# Design review: a nanobody against a Mycobacteriaceae ATP-binding protein

The nanobody covers a surface of helices and adjoining loops on its target, an ATP-binding protein from Mycobacteriaceae. Much of this surface is hydrophobic, with acidic and other polar side chains along the helices. All structures and binding effects described here are computed, and none has been measured.

Target sequence: MAQPDTPYVLNTTTGPETLNAIQQTLDHVWSAHDIPEMVRMYMDLAVGEIGANIIEHSGGGKPVHLRMEVRVLPESIQAIFTDDGRPSPIDLSEAEMPDGFSERGRGLAIAHRVLDELSYRRDSDGNHWTLVRSRAE

Starting nanobody: QVQLVESGGGLVQPGGSLRLSCAASGFNFEFSLMIWVRQAPGKGPEWIAYIYKGISKYRDDSTKGRFTISRDNAKNTLYLQMTSLKPEDTALYYCARFRLLFLKIDYRGPGTQVTVSS

In silico complex, binder last:
Amino acid sequence: MAQPDTPYVLNTTTGPETLNAIQQTLDHVWSAHDIPEMVRMYMDLAVGEIGANIIEHSGGGKPVHLRMEVRVLPESIQAIFTDDGRPSPIDLSEAEMPDGFSERGRGLAIAHRVLDELSYRRDSDGNHWTLVRSRAE
Amino acid sequence: QVQLVESGGGLVQPGGSLRLSCAASGFNFEFSLMIWVRQAPGKGPEWIAYIYKGISKYRDDSTKGRFTISRDNAKNTLYLQMTSLKPEDTALYYCARFRLLFLKIDYRGPGTQVTVSS
């Protein structure tokens, strides 16, 4: 009987090495699973941007506790961040396409779809980010 | 404090070559999506190429095959190698950090002028 996939987990206090640790965790995931190169690149980018956002802003200049879980599911890859810092000021509904990146209704981000889901919530345990991407190109 | 400083521009004849550099400081350069943008007089900004780690993408248009983006993470430096320059390449060239998930440039440099003229 196959065991259920165990999540890949990073638990750390944020600091200069945190982005490296995030990437190392992702590299372990990629080495253990057959994920298309473009999907890996999109997840690396997205996970790295959320990680950098937490490191740069969530603590107001001080370290926070950060947990990242990555799961490889039958049709998708899920990354969940939890941190105990301040609420995020980012408003995902107000994302704006720079004019110089639009060509026939396509911009840099639109032409290279990154995630199927990006969401944020805050509760008594802190900030929670959910990132989901299809495993198919 | 985030800083981006471009260099390497100047006056060059048609058919010439230039290498632009962008020195970065104050942020984690290695894990940032970096982009070159240009703006000609009287026109809006036009992205040229971006790079994340070892993967680069180019705008499919008149710069195809003539411009090469690269980076050196040990030196926190972004590069744009330009060859076969044409008068229409005359513009202010600047580098920027692009936030892909938020669809915006959150910081740019002041730029370096490239002028292609006989």
């Amino acid at each position: 009987m196959a065991q259920p996939d165990t999540p890949y987990v990073l638990n750390t206090t944020t600091g200069p090495e945190t982005l490296n640790a995030i990437q190392q965790t992702l590299d372990h995931v990629w080495s253990a699973h057959d994920i298309p190169e473009m999907v890996r690149m999109y997840m690396d980018l997205a996970v790295g941007e959320i990680g950098a956002n937490i490191i740069e802003h969530s603590g107001g200049g001080k370290p926070v506790h950060l947990r990242m879980e990555v799961r490889v599911l039958p049709e998708s890859i899920q990354a969940i961040f939890t941190d105990d810092g301040r609420p995020s000021p980012i408003d995902l509904s107000e994302a704006e396409m720079p004019d110089g990146f639009s060509e026939r209704g396509r911009g840099l981000a639109i032409a290279h779809r990154v995630l199927d889901e990006l969401s944020y919530r805050r509760d008594s345990d802190g900030n929670h980010w959910t990132l989901v991407r299809s495993r198919a190109e | 404090q985030v800083q981006l400083v471009e260099s390497g521009g100047g006056l060059v004849q048609p058919g010439g070559s230039l290498r632009l550099s962008c020195a970065a400081s104050g942020f984690n350069f290695e894990f940032s999506l970096m982009i070159w943008v240009r703006q000609a007089p009287g026109k809006g900004p036009e992205w040229i190429a971006y790079i994340y780690k070892g993967i680069s993408k180019y705008r499919d248009d008149s710069t195809k095959g003539r411009f090469t983006i690269s980076r050196d993470n040990a030196k926190n430096t972004l590069y744009l190698q330009m060859t076969s320059l044409k008068p229409e390449d005359t513009a202010l060239y600047y580098c920027a950090r692009f936030r892909l998930l938020f669809l915006k440039i959150d910081y740019r440099g002041p730029g370096t002028q490239v002028t292609v003229s006989s």

Numbering runs sequentially along each chain and follows no antibody scheme. Each trial makes one or two swaps in the reference, the best design so far, and is compared with it.

## CDR3 and the hydrophobic surface

Trial 1 changes binder phenylalanine 102 to tyrosine, at a position that rests against target Ile90 and Leu92. Predicted affinity is essentially unchanged, and the reference stays. The binder shifts, leaving Tyr102 only grazing target Ile90 and Glu96. Contacts are both gained and lost elsewhere, and these changes may balance out.

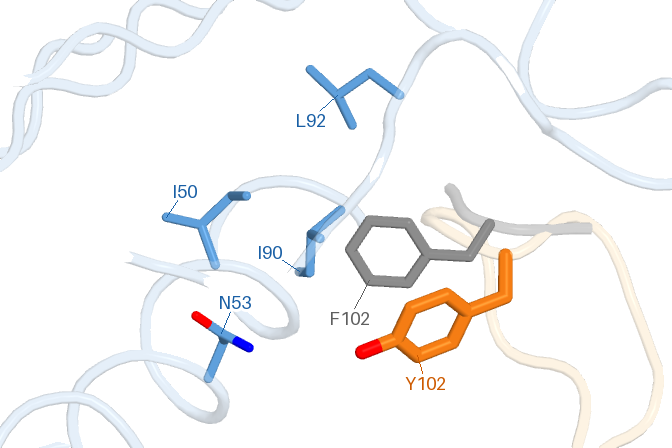
Phenylalanine 102 to tyrosine near target Ile90 and Leu92, with the old side chain gray, the new one orange and target residues blue. Each close-up shows one of several predicted models, with close polar atoms joined by dashes; the description keeps to bonds found in a majority of the models.

Trial 2 swaps binder leucine 100 to tyrosine. The leucine touches target Leu45 and Val114, and its backbone hydrogen-bonds to target Glu49. The variant ranks lower. Tyr100 keeps those contacts and reaches target Tyr42, but the binder moves, and its losses include the salt bridge from Arg97 to target Glu56. The ring probably needs more room than the site offers.

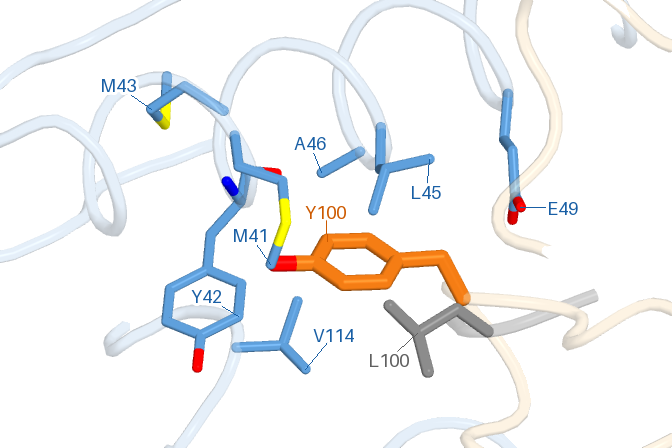
Leucine 100 to tyrosine, with target Tyr42, Leu45, Glu49 and Val114.

Trial 3 takes binder leucine 101 to tyrosine. This leucine sits among target Ala46, Glu49, Ile50, Leu115 and Leu118, with its own backbone hydrogen bond to Glu49. Predicted affinity falls sharply. The variant cannot be placed reliably on the target, so its contacts are unknown, but a bulky ring with a hydroxyl plausibly fits this mostly aliphatic pocket poorly.

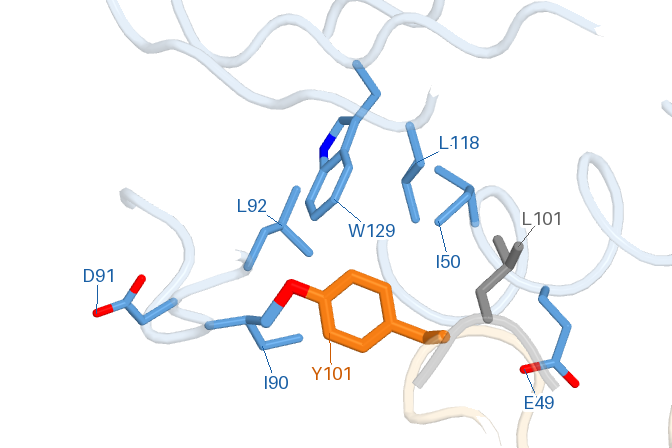
Leucine 101 to tyrosine, with target Glu49, Ile50, Leu118 and Trp129.

In trial 4, the swap is binder phenylalanine 98 to methionine, removing a ring that lies against target Phe101 and Leu108. This is predicted to impair binding. No dependable model of the complex emerges, though a flexible chain may be a poor substitute for flat aromatic packing.

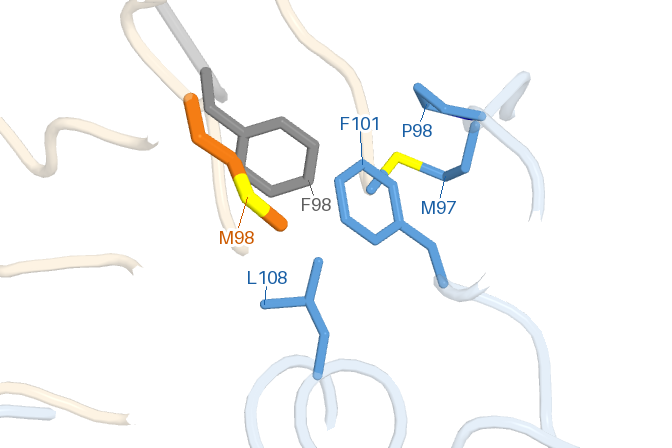
Phenylalanine 98 to methionine, with target Met97, Pro98, Phe101 and Leu108.

Trial 5 changes binder leucine 101 to arginine, in the pocket lined by target Ala46, Ile50, Leu115 and Leu118. The variant ranks far lower, and its binding geometry is uncertain. Burying a charge among these side chains would likely cost more than pairing with target Glu49 could repay.

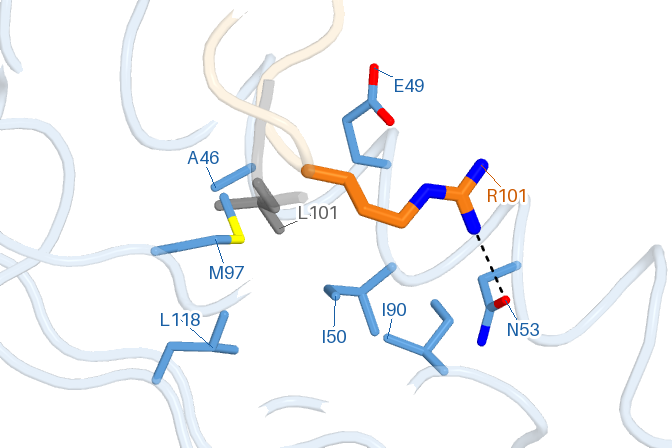
Leucine 101 to arginine, with target Ala46, Glu49, Ile50 and Leu118.

## CDR2 and the helices beneath it

Trial 6 pairs two binder swaps, tyrosine 50 to histidine and lysine 53 to glutamine. The tyrosine contacts target Leu108, while the lysine hydrogen-bonds to target Gln23. Predicted affinity is lower, and the new contacts cannot be assigned with confidence. Reduced hydrophobic cover or the lost positive charge could be responsible, but the trial does not separate them.

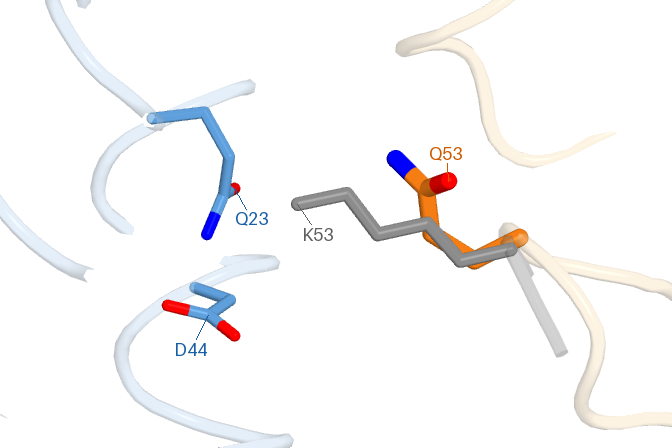
Lysine 53 to glutamine, with target Gln23 and Asp44.

Trial 7 swaps binder tyrosine 52 to proline. The tyrosine lies on target Asp44 and Leu45 and hydrogen-bonds to the Asp44 backbone. The result is inferior by the score, with no trustworthy placement. Proline lacks both the aromatic ring and the hydroxyl, and it may also distort the loop.

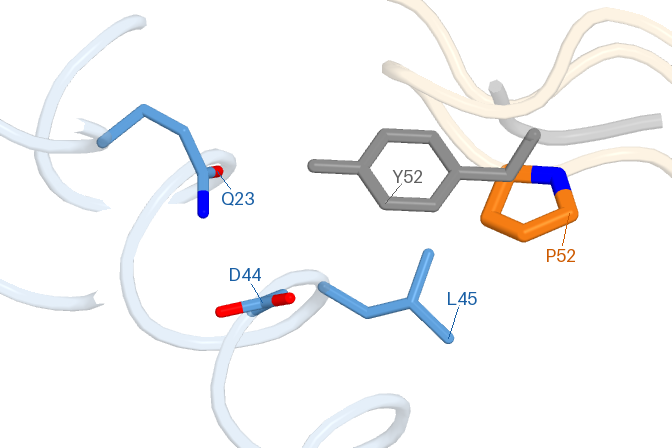
Tyrosine 52 to proline, with target Gln23, Asp44 and Leu45.

Trial 8 changes binder lysine 57 to glutamate, reversing the charge of a residue with no consistent target contact. Predicted affinity rises, and this variant becomes the reference. Glu57 only brushes target Ile110, while binder Phe102 gains contact with target Asn53. These small changes do not clearly explain the gain.

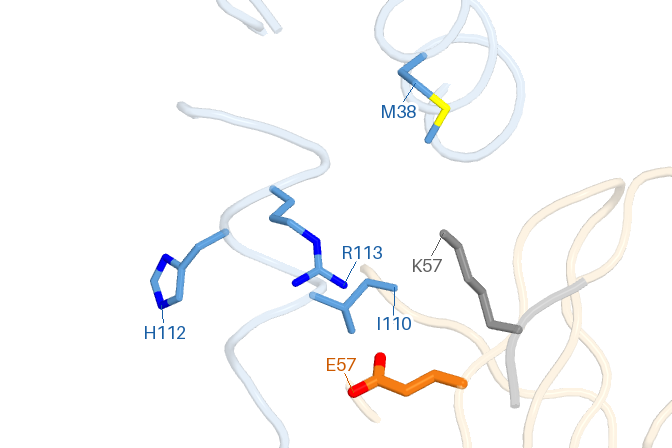
Lysine 57 to glutamate, with target Met38, Ile110, His112 and Arg113.

## The CDR3 tip around target Glu49

Trial 9 takes binder leucine 101 to asparagine, again where the leucine meets target Ala46, Glu49, Ile50, Leu115 and Leu118. Predicted affinity is far lower, and the complex cannot be modelled with confidence. Asparagine is close to leucine in size, which suggests that the pocket needs nonpolar character as well as fit.

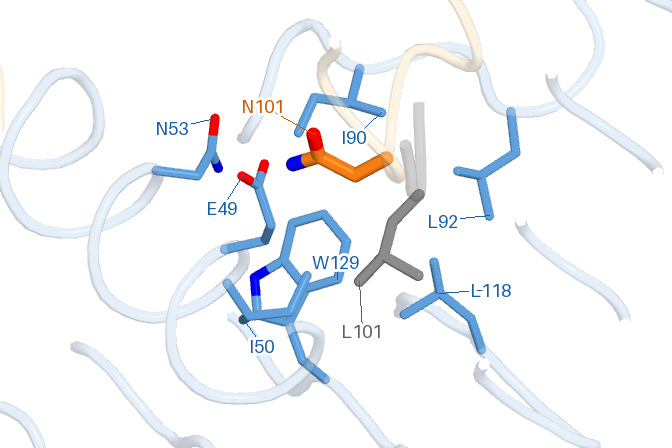
Leucine 101 to asparagine, with target Glu49, Ile50, Asn53 and Leu118.

Trial 10 swaps binder leucine 100 to valine. In the current reference, the leucine touches target Ile110, Ala111 and Val114 and bonds through its backbone to target Glu49. The swap is predicted to improve binding greatly and is carried forward. Val100 retains all these contacts and also meets target Leu45. Taken with the tyrosine result, this suggests that a compact, branched side chain seats the loop better while preserving the backbone bond.

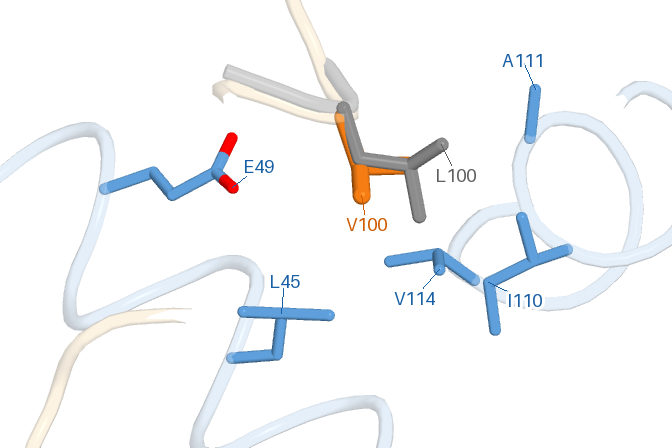
Leucine 100 to valine, with target Leu45, Glu49, Ile110, Ala111 and Val114.

## The rim at CDR1 and CDR3

Trial 11 combines binder glutamate 30 to arginine with lysine 104 to arginine. The glutamate has no regular partner on the target, and the lysine just skims target Pro98. The pair is superior by the score, so both swaps enter the reference. Arg30 hydrogen-bonds to target Asn20, Arg104 lightly touches target Ile90, and binder Ile55 gains contact with target Ile110. The new hydrogen bond may contribute, but neither swap is tested alone.

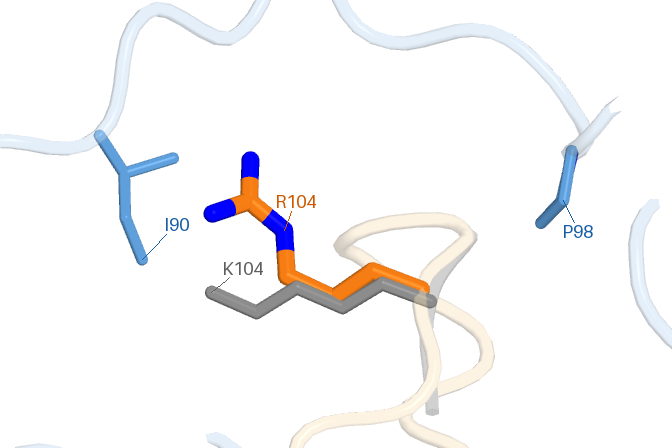
Lysine 104 to arginine, with target Ile90 and Pro98.

## CDR2 and CDR3 across the centre of the site

Trial 12 changes binder glutamate 57 to isoleucine and valine 100 to proline. Glu57 now rests on target Ala109 and hydrogen-bonds to its backbone. Val100 touches target Ile110, Ala111 and Val114 and keeps its backbone bond to Glu49. Predicted affinity falls steeply. Ile57 finds no lasting contact, and Pro100 is left against target Leu45. Isoleucine has no side-chain acceptor and proline no backbone NH, which likely explains the loss of those hydrogen bonds, although each swap's share of the outcome is unknown.

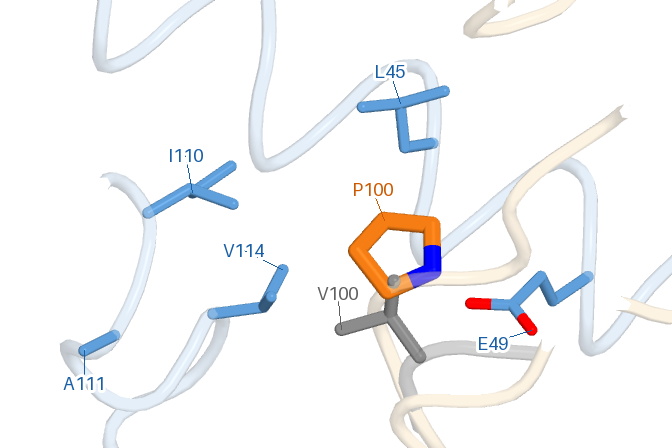
Valine 100 to proline, with target Leu45, Glu49, Ile110 and Val114.

Trial 13 repeats binder leucine 101 to arginine in the updated reference, where the leucine still sits among target Ala46, Glu49, Ile50, Leu115 and Leu118. Once more the variant ranks far lower and has no reliable placement. The swaps adopted elsewhere apparently leave the pocket intolerant of arginine.

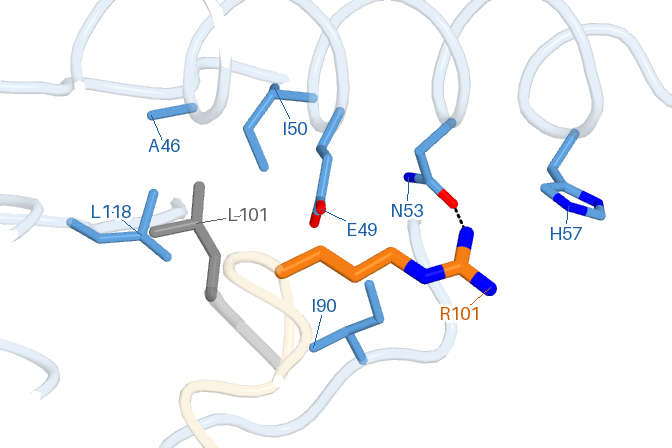
Leucine 101 to arginine, with target Ala46, Glu49, Ile50, His57 and Leu118.

Trial 14 returns binder glutamate 57 to lysine, replacing the side chain that bonds to the backbone of target Ala109. This is predicted to impair binding severely. Lys57 lies against target Met38, and the binder shifts, gaining some contacts but losing others, including the bond from its Tyr52 to the backbone of target Leu45. This single swap isolates position 57. Glutamate probably anchors the pose by accepting a hydrogen bond, which neither a lysine nor an isoleucine side chain can do.

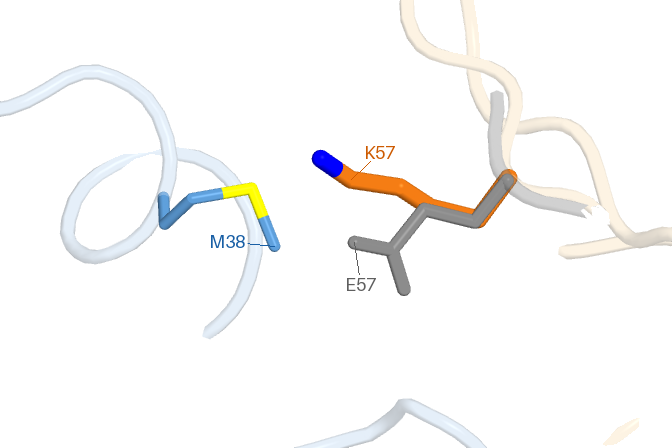
Glutamate 57 to lysine near target Met38, with the old binder laid onto the new pose.

Trial 15 combines binder isoleucine 55 to leucine with phenylalanine 102 to arginine. Ile55 touches target Met38, Met41, Tyr42 and Ile110, while Phe102 nestles among target Ile50, Asn53, Ile90, Leu92 and Trp129. Predicted affinity is lower. Leu55 keeps only the methionines, and Arg102 merely skirts target Ile90, Asp91, Ala95 and Glu96. Binder Phe98 also loses target Pro98 and Phe101. Thinner hydrophobic packing is the likely cause, though it cannot be attributed to either swap alone.

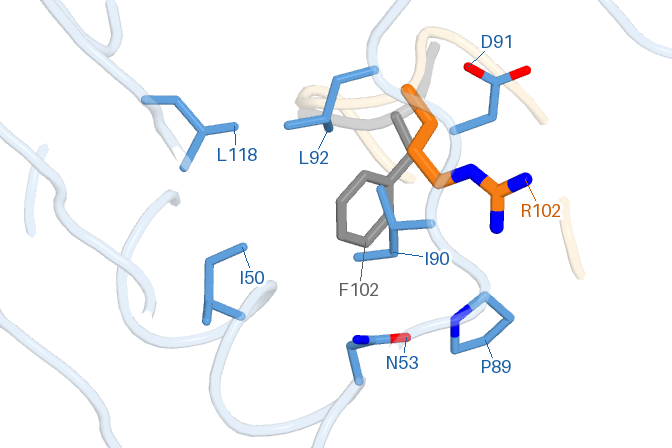
Phenylalanine 102 to arginine, with target Ile50, Asn53, Ile90, Asp91 and Leu92.

## The whole interface

The best design overall comes from trial 11 and ranks far higher than the start, with a confidently predicted interface. It carries glutamate 30 to arginine, lysine 57 to glutamate, leucine 100 to valine and lysine 104 to arginine.

Its sequence: QVQLVESGGGLVQPGGSLRLSCAASGFNFRFSLMIWVRQAPGKGPEWIAYIYKGISEYRDDSTKGRFTISRDNAKNTLYLQMTSLKPEDTALYYCARFRVLFLRIDYRGPGTQVTVSS

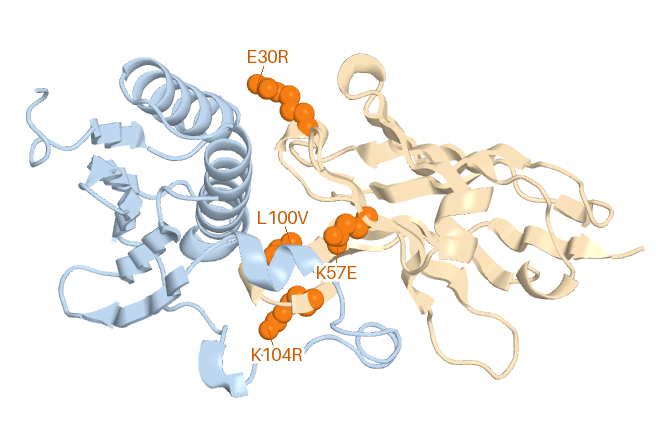
The final complex, with the target pale blue, the binder pale orange and side chains that differ from the start as orange spheres.

The predictions favor a hydrophobic CDR3 tip whose backbone hydrogen-bonds to target Glu49. That means a compact valine at binder position 100 and leucine at 101, filling the pocket around target Ile50, Leu115 and Leu118. In CDR2, they favor glutamate at 57, bonded to the backbone of target Ala109.

Aromatic side chains support this core: binder Phe98 against target Phe101 and Leu108, and binder Tyr52 against target Asp44 and Leu45. At binder position 102, phenylalanine and tyrosine rank alike in the starting design. The case for binder Arg30, Tyr50, Lys53, Ile55 and Arg104 rests on paired swaps and is less certain.

On the binder, the predictions argue most strongly against bulky, polar or charged replacements at 101 and lysine at 57. They also disfavor tyrosine at 100, methionine at 98 and proline at 52. Proline at 100, tested only in a pair, is suspect because it cannot donate the backbone hydrogen bond to target Glu49.